Client: The target is a bacterial 3-hydroxyanthranilate 3,4-dioxygenase, and the binder is a 63-residue minibinder.

Target sequence: MEPLSTYHLKQWVDANKDYFNPPFRTNRLIVSHKDFMVMILRGPNTRLDFHIEPGDEFFYQVEGDMELHLKPEGEERRQVVKIKEGEIFVCPGGLPHSPRRFENTWGLVIERKRWPGEKEEFAWFCEKCDERVLSRVVDPDNIPVQVSRVYQEFNENEELRTCRACGYVFSETPMAERLGFLATKK

Starting binder: MTTEELQKMNREQLREAMDAAFSAYAKVLQEQSEAGYNDPALEAKILSLITLLFAIDAELKKL

The predicted pose of the binder on its target:
Amino acid sequence: MEPLSTYHLKQWVDANKDYFNPPFRTNRLIVSHKDFMVMILRGPNTRLDFHIEPGDEFFYQVEGDMELHLKPEGEERRQVVKIKEGEIFVCPGGLPHSPRRFENTWGLVIERKRWPGEKEEFAWFCEKCDERVLSRVVDPDNIPVQVSRVYQEFNENEELRTCRACGYVFSETPMAERLGFLATKK
Amino acid sequence: MTTEELQKMNREQLREAMDAAFSAYAKVLQEQSEAGYNDPALEAKILSLITLLFAIDAELKKL
């Protein structure tokens, strides 16, 4: 039975910001309820993969702005939503999305827990022409291992990182970026 | 597990070590979500597993 209590987001961030310094993760699960997960996220996030999940995902910016890249089905080009400090955005379930977070920014994300049988997908859309480059479905029961294997495949196979439409080639995704630790823009 | 032990592993052994390390990492993250973020022992375990993941990754890249 979960305790009946409140979280003061700003106070929690202020008290815990050292836990987000490298080598620690850039996200922290602060509430795990039977239906929802609530996470605090610190930028930067420079990963280029898109995540597709069945549930709606709630975004709120506590400090600083972020961009959410979206790739709606049937559209040629991605959409970029700027979520400014103090703003909220709800990403509909099934919509491919890729969060781009800047240094010294703080966000809150709420996700629904998955129903039995639901799957997730990771995808890369070309950074130049938005063509789908690679897509992999993963089973929620073993996400960390399956995601690790997807990234191993992506990193080891330049042909899988190459856009067949325009020839753009993704770089490998370093372990630090995969775990959300240290990706500083260069 | 030490750097010397990892250096003796072949690619298959390193991939198995990576799977096991990610499995353990996921379990400790789940424990942390249930216990809250003020448990230094869980933080130490997380740091140790992160260090191991980087070490395994480094050895795989040499092959």
């Amino acid at each position: 039975m979960e305790p009946l209590s409140t979280y003061h987001l700003k106070q929690w961030v202020d008290a815990n910001k050292d836990y987000f310094n490298p080598p620690f993760r850039t996200n922290r699960l602060i509430v795990s309820h039977k239906d929802f997960m609530v996470m605090i996220l610190r930028g930067p996030n420079t990963r280029l993969d898109f995540h597709i999940e069945p549930g709606d995902e709630f975004f709120y910016q506590v400090e600083g702005d972020m961009e959410l890249h979206l790739k709606p089905e049937g559209e040629e080009r991605r959409q970029v939503v700027k979520i400014k400090e103090g703003e909220i955005f709800v990403c509909p379930g099934g919509l491919p999305h890729s969060p781009r977070r800047f240094e010294n920014t703080w966000g809150l994300v709420i996700e629904r827990k998955r129903w039995p049988g639901e799957k997730e997908e990771f995808a890369w859309f070309c950074e130049k022409c938005d063509e789908r480059v690679l897509s992999r479905v993963v089973d929620p029961d073993n996400i960390p291992v399956q995601v690790s294997r997807v990234y191993q495949e992506f990193n080891e196979n330049e042909e899988l990182r190459t856009c067949r439409a325009c020839g753009y080639v993704f770089s490998e995704t370093p372990m630090a970026e995969r775990l959300g630790f240290l990706a500083t823009k260069k | 597990m030490t750097t010397e032990e990892l250096q003796k592993m072949n690619r298959e052994q390193l991939r198995e070590a990576m799977d096991a390390a990610f499995s353990a990492y996921a379990k400790v993250l789940q424990e942390q979500s249930e216990a809250g973020y003020n448990d230094p022992a869980l933080e130490a375990k997380i740091l140790s597993l992160i260090t191991l993941l980087f070490a395994i990754d480094a050895e795989l890249k040499k092959l």

What does the site look like?

Consultant: It is largely helical. The target's Pro144, Val145, Met175 and Leu179 offer a nonpolar surface, its Arg149 and Glu156 offer charges, and a loop and strand around its Phe24 and Arg28 extend the site. The binder docks through its second and third helices and the loop between them. All structures and binding outcomes here are computed predictions, not measurements.

Client: With the starting binder as the current lead, what happens on changing Tyr37 to Trp and Phe54 to Trp?

Consultant: Predicted binding is about the same, so neither mutation is kept. In the loop, Trp37 still lies against the target's Arg28 and adds a hydrogen bond to the backbone of target Leu29. On helix 3, Trp54 retains the target's Met175 and Ala176 and reaches its Phe24. The added contacts bring no net benefit.

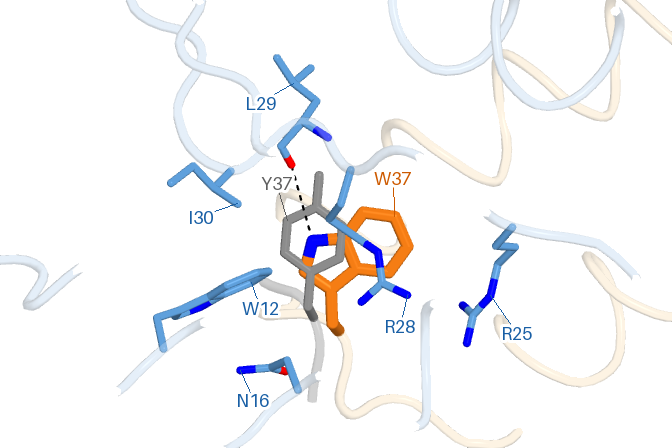
Tyr37 to Trp, with the old side chain gray, the new one orange, and target residues including Arg28 and Leu29 blue. In every panel, a dashed line is a polar contact in that particular model; the discussion ignores those that don't recur across predictions.

Client: What about Ala26 to Gly, on helix 2?

Consultant: The modelled interface improves, and this variant becomes the current lead. Alanine rests on the target's Pro144, which glycine only grazes. Meanwhile, binder Arg11 gains a salt bridge to target Glu156, and binder Phe22 meets target Val145. Removing the methyl group may let the helix settle more favorably.

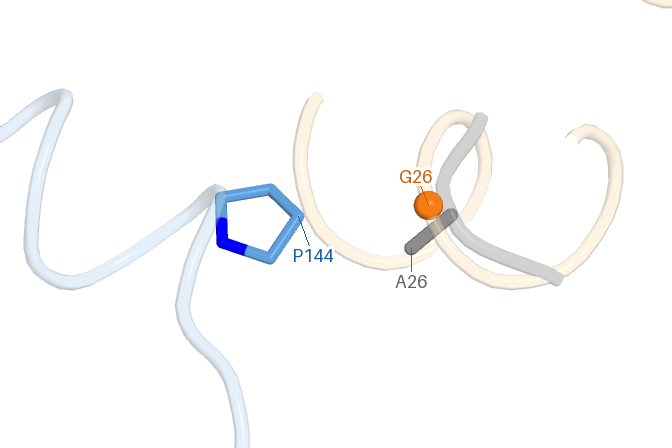
Ala26 to Gly beside the target's Pro144.

Client: And Leu53 to Tyr, on helix 3?

Consultant: That variant is predicted to bind far more weakly. Leucine sits against the target's Leu179, whereas with tyrosine the binder cannot be placed reliably. A larger ring with a polar tip probably fits poorly in this nonpolar spot.

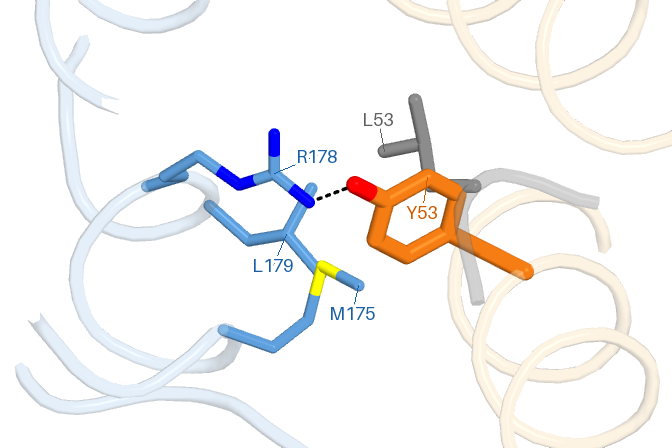
Leu53 to Tyr, with the target's Met175, Arg178 and Leu179.

Client: How do Arg11 to Leu, Ile46 to Gln and Asp57 to Asn fare together?

Consultant: The modelled interface holds level, and the current lead stays. Position 11 loses its salt bridge to the target's Glu156, while on helix 3 Gln46 gains contact with the target's Phe24. Asn57 lies against target Met175 just as aspartate does. Gains and losses may cancel.

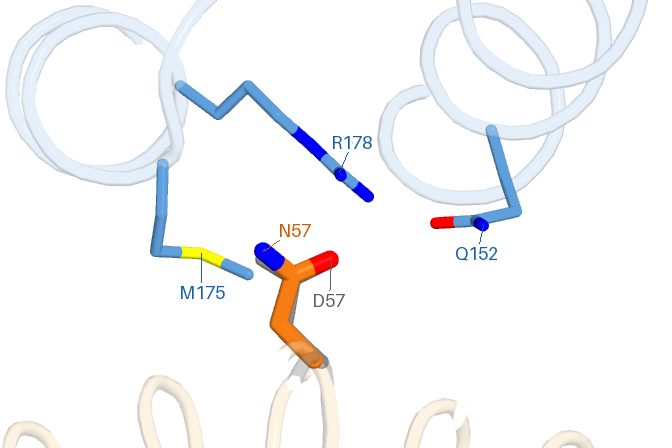
Asp57 to Asn near the target's Gln152, Met175 and Arg178.

Client: What of Gln32 to Leu, Asn38 to Tyr and Lys61 to Arg?

Consultant: Expected binding hardly changes, so none is carried forward. In the loop, Tyr38 finds new contacts with the target's Tyr19 and Arg28, but binder Tyr37 loses those same partners, suggesting that one ring simply replaces another. Arg61 lacks lysine's salt bridge to target Glu172, and position 32 only skims the target either way.

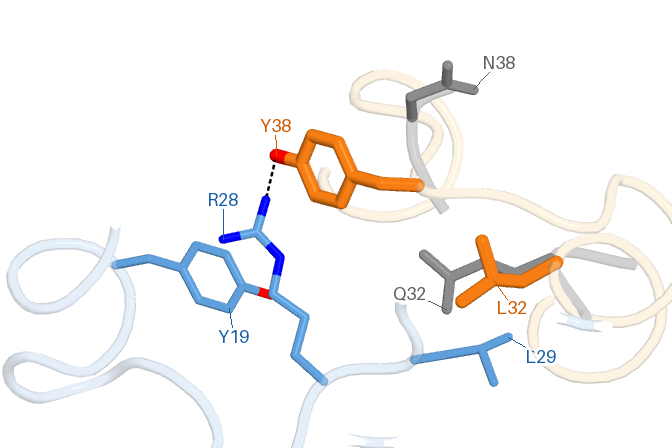
Asn38 to Tyr and Gln32 to Leu, with the old binder overlaid on the new pose, by the target's Tyr19, Arg28 and Leu29.

Client: What does Phe54 to Val do?

Consultant: The modelled interface deteriorates. Phenylalanine spans the target's Met175, Ala176 and Phe181, while valine scarcely reaches that methionine. Binder Tyr37 also loses contacts. Since tryptophan is tolerated in the earlier pair, position 54 seems to need a large side chain to cover this patch.

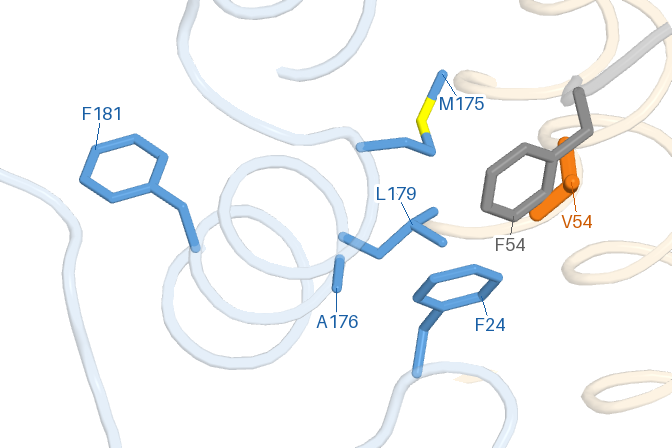
Phe54 to Val among the target's Met175, Ala176 and Phe181.

Client: And Phe22 to Arg, on helix 2?

Consultant: Predicted binding is much weaker, with no dependable docking arrangement. In the current lead, the ring nestles among the target's Pro144, Val145, Ser148, Met175, Arg178 and Leu179. Burying a positive charge in that mostly nonpolar hollow, beside another arginine, is likely to be costly.

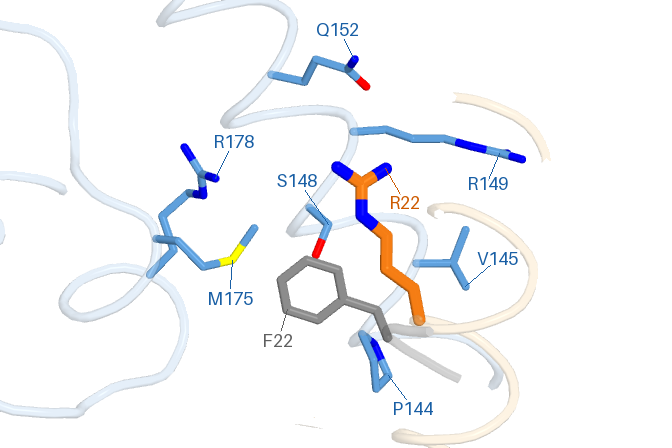
Phe22 to Arg, with target residues including Val145, Met175 and Arg178.

Client: How about Ile50 to Leu, on helix 3?

Consultant: The modelled interface is essentially unchanged, and isoleucine stays. Leucine keeps the contact with target Phe24 and adds target Phe181, while binder Leu53 loses target Leu179. Either nonpolar shape appears to serve.

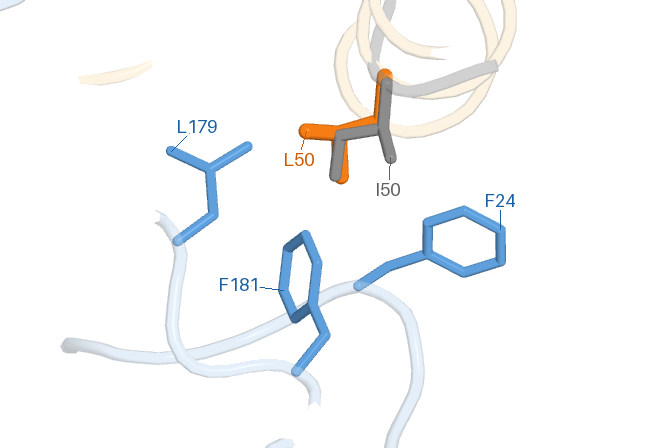
Ile50 to Leu beside the target's Phe24, Leu179 and Phe181.

Client: What comes of Leu29 to Arg, Glu43 to Met and Leu47 to Pro in the binder?

Consultant: This variant is predicted to bind about as tightly as the current lead, which stays in place. Arg29 just brushes the target's Ala183. On helix 3, Met43 trades a salt bridge with target Arg25 for packing against target Tyr19 and Phe24, and Pro47 touches target Pro23 as well as Phe24. Proline often strains a helix, but its own effect cannot be separated here.

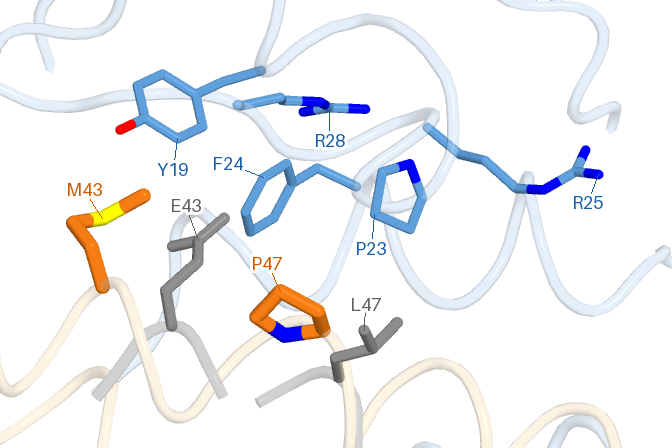
Glu43 to Met and Leu47 to Pro, facing the target's Tyr19, Pro23, Phe24 and Arg25.

Client: What about Phe22 to Leu?

Consultant: The binder is predicted to bind more weakly. Leucine keeps the target's Val145 and Ser148 but loses its Pro144, Met175, Arg178 and Leu179. The setback is smaller than with arginine, which suggests that nonpolar character helps but the ring's breadth is needed to bridge the hollow.

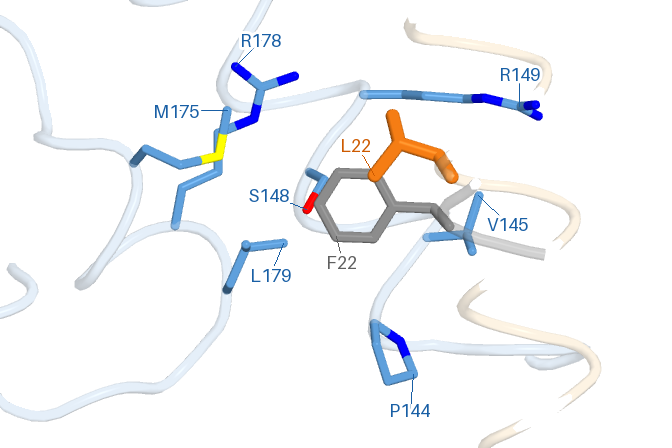
Phe22 to Leu amid target residues including Val145, Ser148 and Met175.

Client: And Met18 to Asn combined with Phe22 to Leu?

Consultant: The modelled interface deteriorates sharply. On helix 2, Met18 lies against the target's Met175, whereas the shorter, polar asparagine only grazes target Gln152. Leu22 retains just target Ser148, and a new salt bridge from binder Asp57 to target Arg178 does not compensate. The drop exceeds that of Leu22 alone, implying that the methionine's packing matters too.

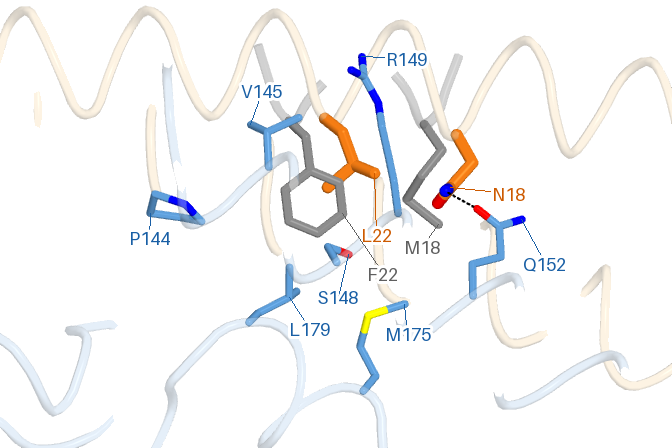
Phe22 to Leu and Met18 to Asn near the target's Ser148, Gln152 and Met175.

Client: How does the binder respond to Arg15 to His with Leu29 to Lys, both on helix 2?

Consultant: It is predicted to bind more tightly, and both mutations enter the current lead. His15 replaces arginine's salt bridge to the target's Glu156 with a hydrogen bond and also rests against target Gln152. Lys29, replacing a leucine with no stable contact, brings a positive charge near target Arg28. That looks unfavorable, so histidine is the likelier contributor, though the pair does not establish it.

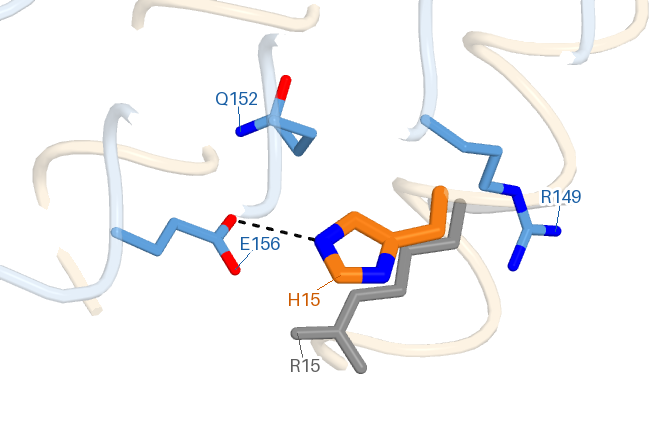
Arg15 to His, with the target's Arg149, Gln152 and Glu156.

Client: What about Glu16 to Ala, Lys29 to Leu and Leu47 to Asp?

Consultant: The modelled interface improves, making this the current lead. The binder's restored Leu29 touches target Ala183 and removes the like charge near target Arg28. Asp47 exchanges contact with target Pro23 for a salt bridge to target Arg25, which binder Glu43 also engages. Position 16 has no lasting contact before or after. Better charge matching is a plausible reason, but the credit belongs to the set.

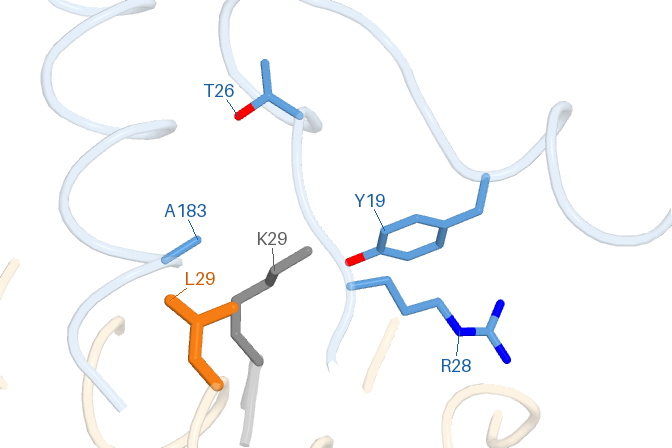
Lys29 to Leu near the target's Arg28 and Ala183.

Client: And Ser23 to Ala, on helix 2?

Consultant: Predicted binding stays level, so serine remains. Both side chains merely skim the target's Asn142, Pro144 and Val145, and the hydroxyl apparently contributes little.

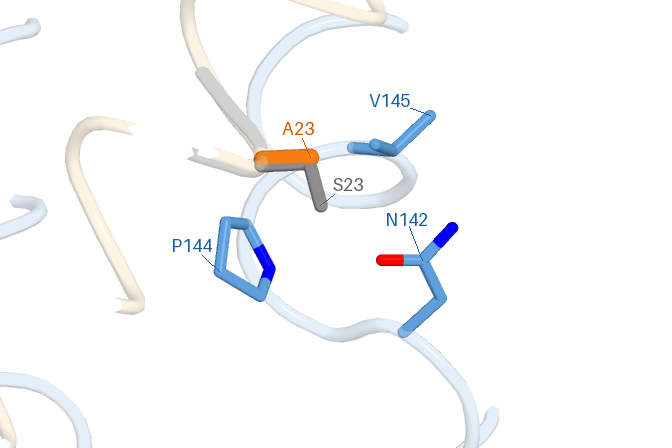
Ser23 to Ala beside the target's Asn142, Pro144 and Val145.

Client: What does His15 to Gln do?

Consultant: Weaker binding is predicted. Glutamine loses the hydrogen bond to the target's Glu156 and hardly meets its Gln152, while binder Met18 comes away from target Met175. Glutamine can form hydrogen bonds, but it seems unable to engage this glutamate as histidine and arginine do.

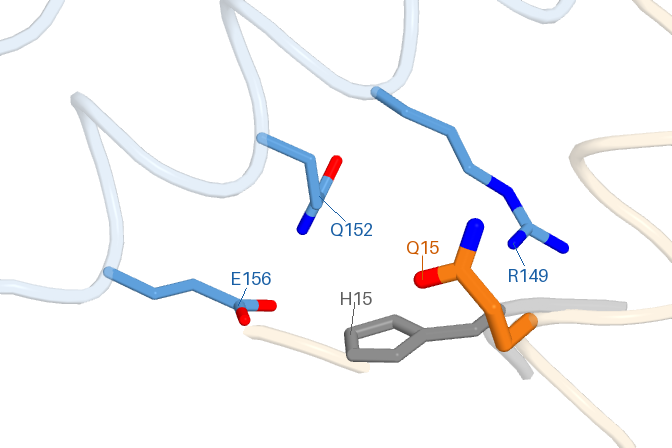
His15 to Gln facing the target's Arg149, Gln152 and Glu156.

Client: And His15 to Gln together with the binder's Leu29 to Phe?

Consultant: Here the modelled interface deteriorates greatly. Gln15 again misses the target's Glu156. Phe29 touches target Ala183 as leucine does, but binder Tyr37 loses the target's Tyr19 and Arg28, along with its hydrogen bond to the backbone of target Leu29. Given the smaller loss from Gln15 alone, the bulky ring may be dislodging the binder's loop.

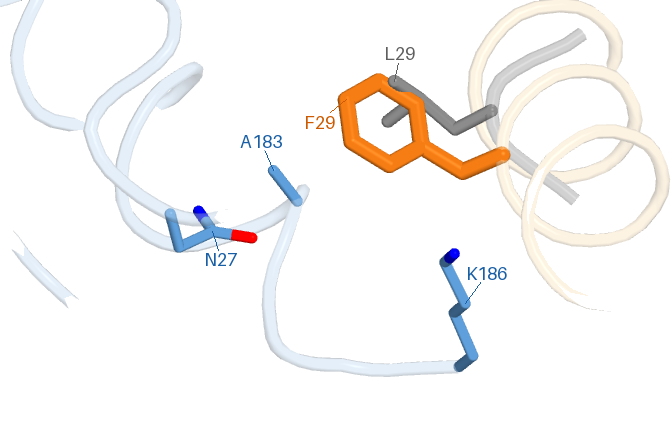
Binder Leu29 to Phe, with the target's Asn27, Ala183 and Lys186.

Client: Which design is best overall?

Consultant: The one carrying Arg15 to His, Glu16 to Ala, Ala26 to Gly and Leu47 to Asp. It is predicted to bind far more tightly than the start, with a confidently modelled interface.

Its sequence is: MTTEELQKMNREQLHAAMDAAFSAYGKVLQEQSEAGYNDPALEAKIDSLITLLFAIDAELKKL

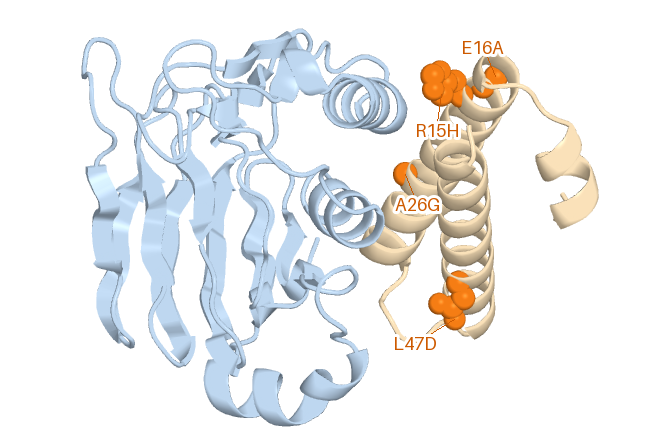
The whole final complex, with the target pale blue, the binder pale orange and side chains that differ from the start as orange spheres.

Client: So what does this target want from a binder?

Consultant: The predictions favor a nonpolar core over the target's Met175 and Leu179: on the binder, phenylalanine at 22, a large aromatic at 54, methionine at 18 and leucine at 53, with isoleucine or leucine at 50. They also favor glycine at 26, opposite the target's Pro144.

Around that core, the favored design matches polar partners. Binder Arg11 and His15 engage target Glu156, binder Asp19 pairs with target Arg149, and binder Glu43 and Asp47 meet target Arg25. In the binder's loop, Tyr37 lies against the target's strand.

The predictions argue against a positive charge or a smaller side chain at binder position 22, tyrosine at 53, valine at 54 and glutamine at 15. On the evidence of paired mutations, they also disfavor asparagine at 18 and phenylalanine at 29. Extra contacts at the rim often come with losses elsewhere and leave predicted binding where it is.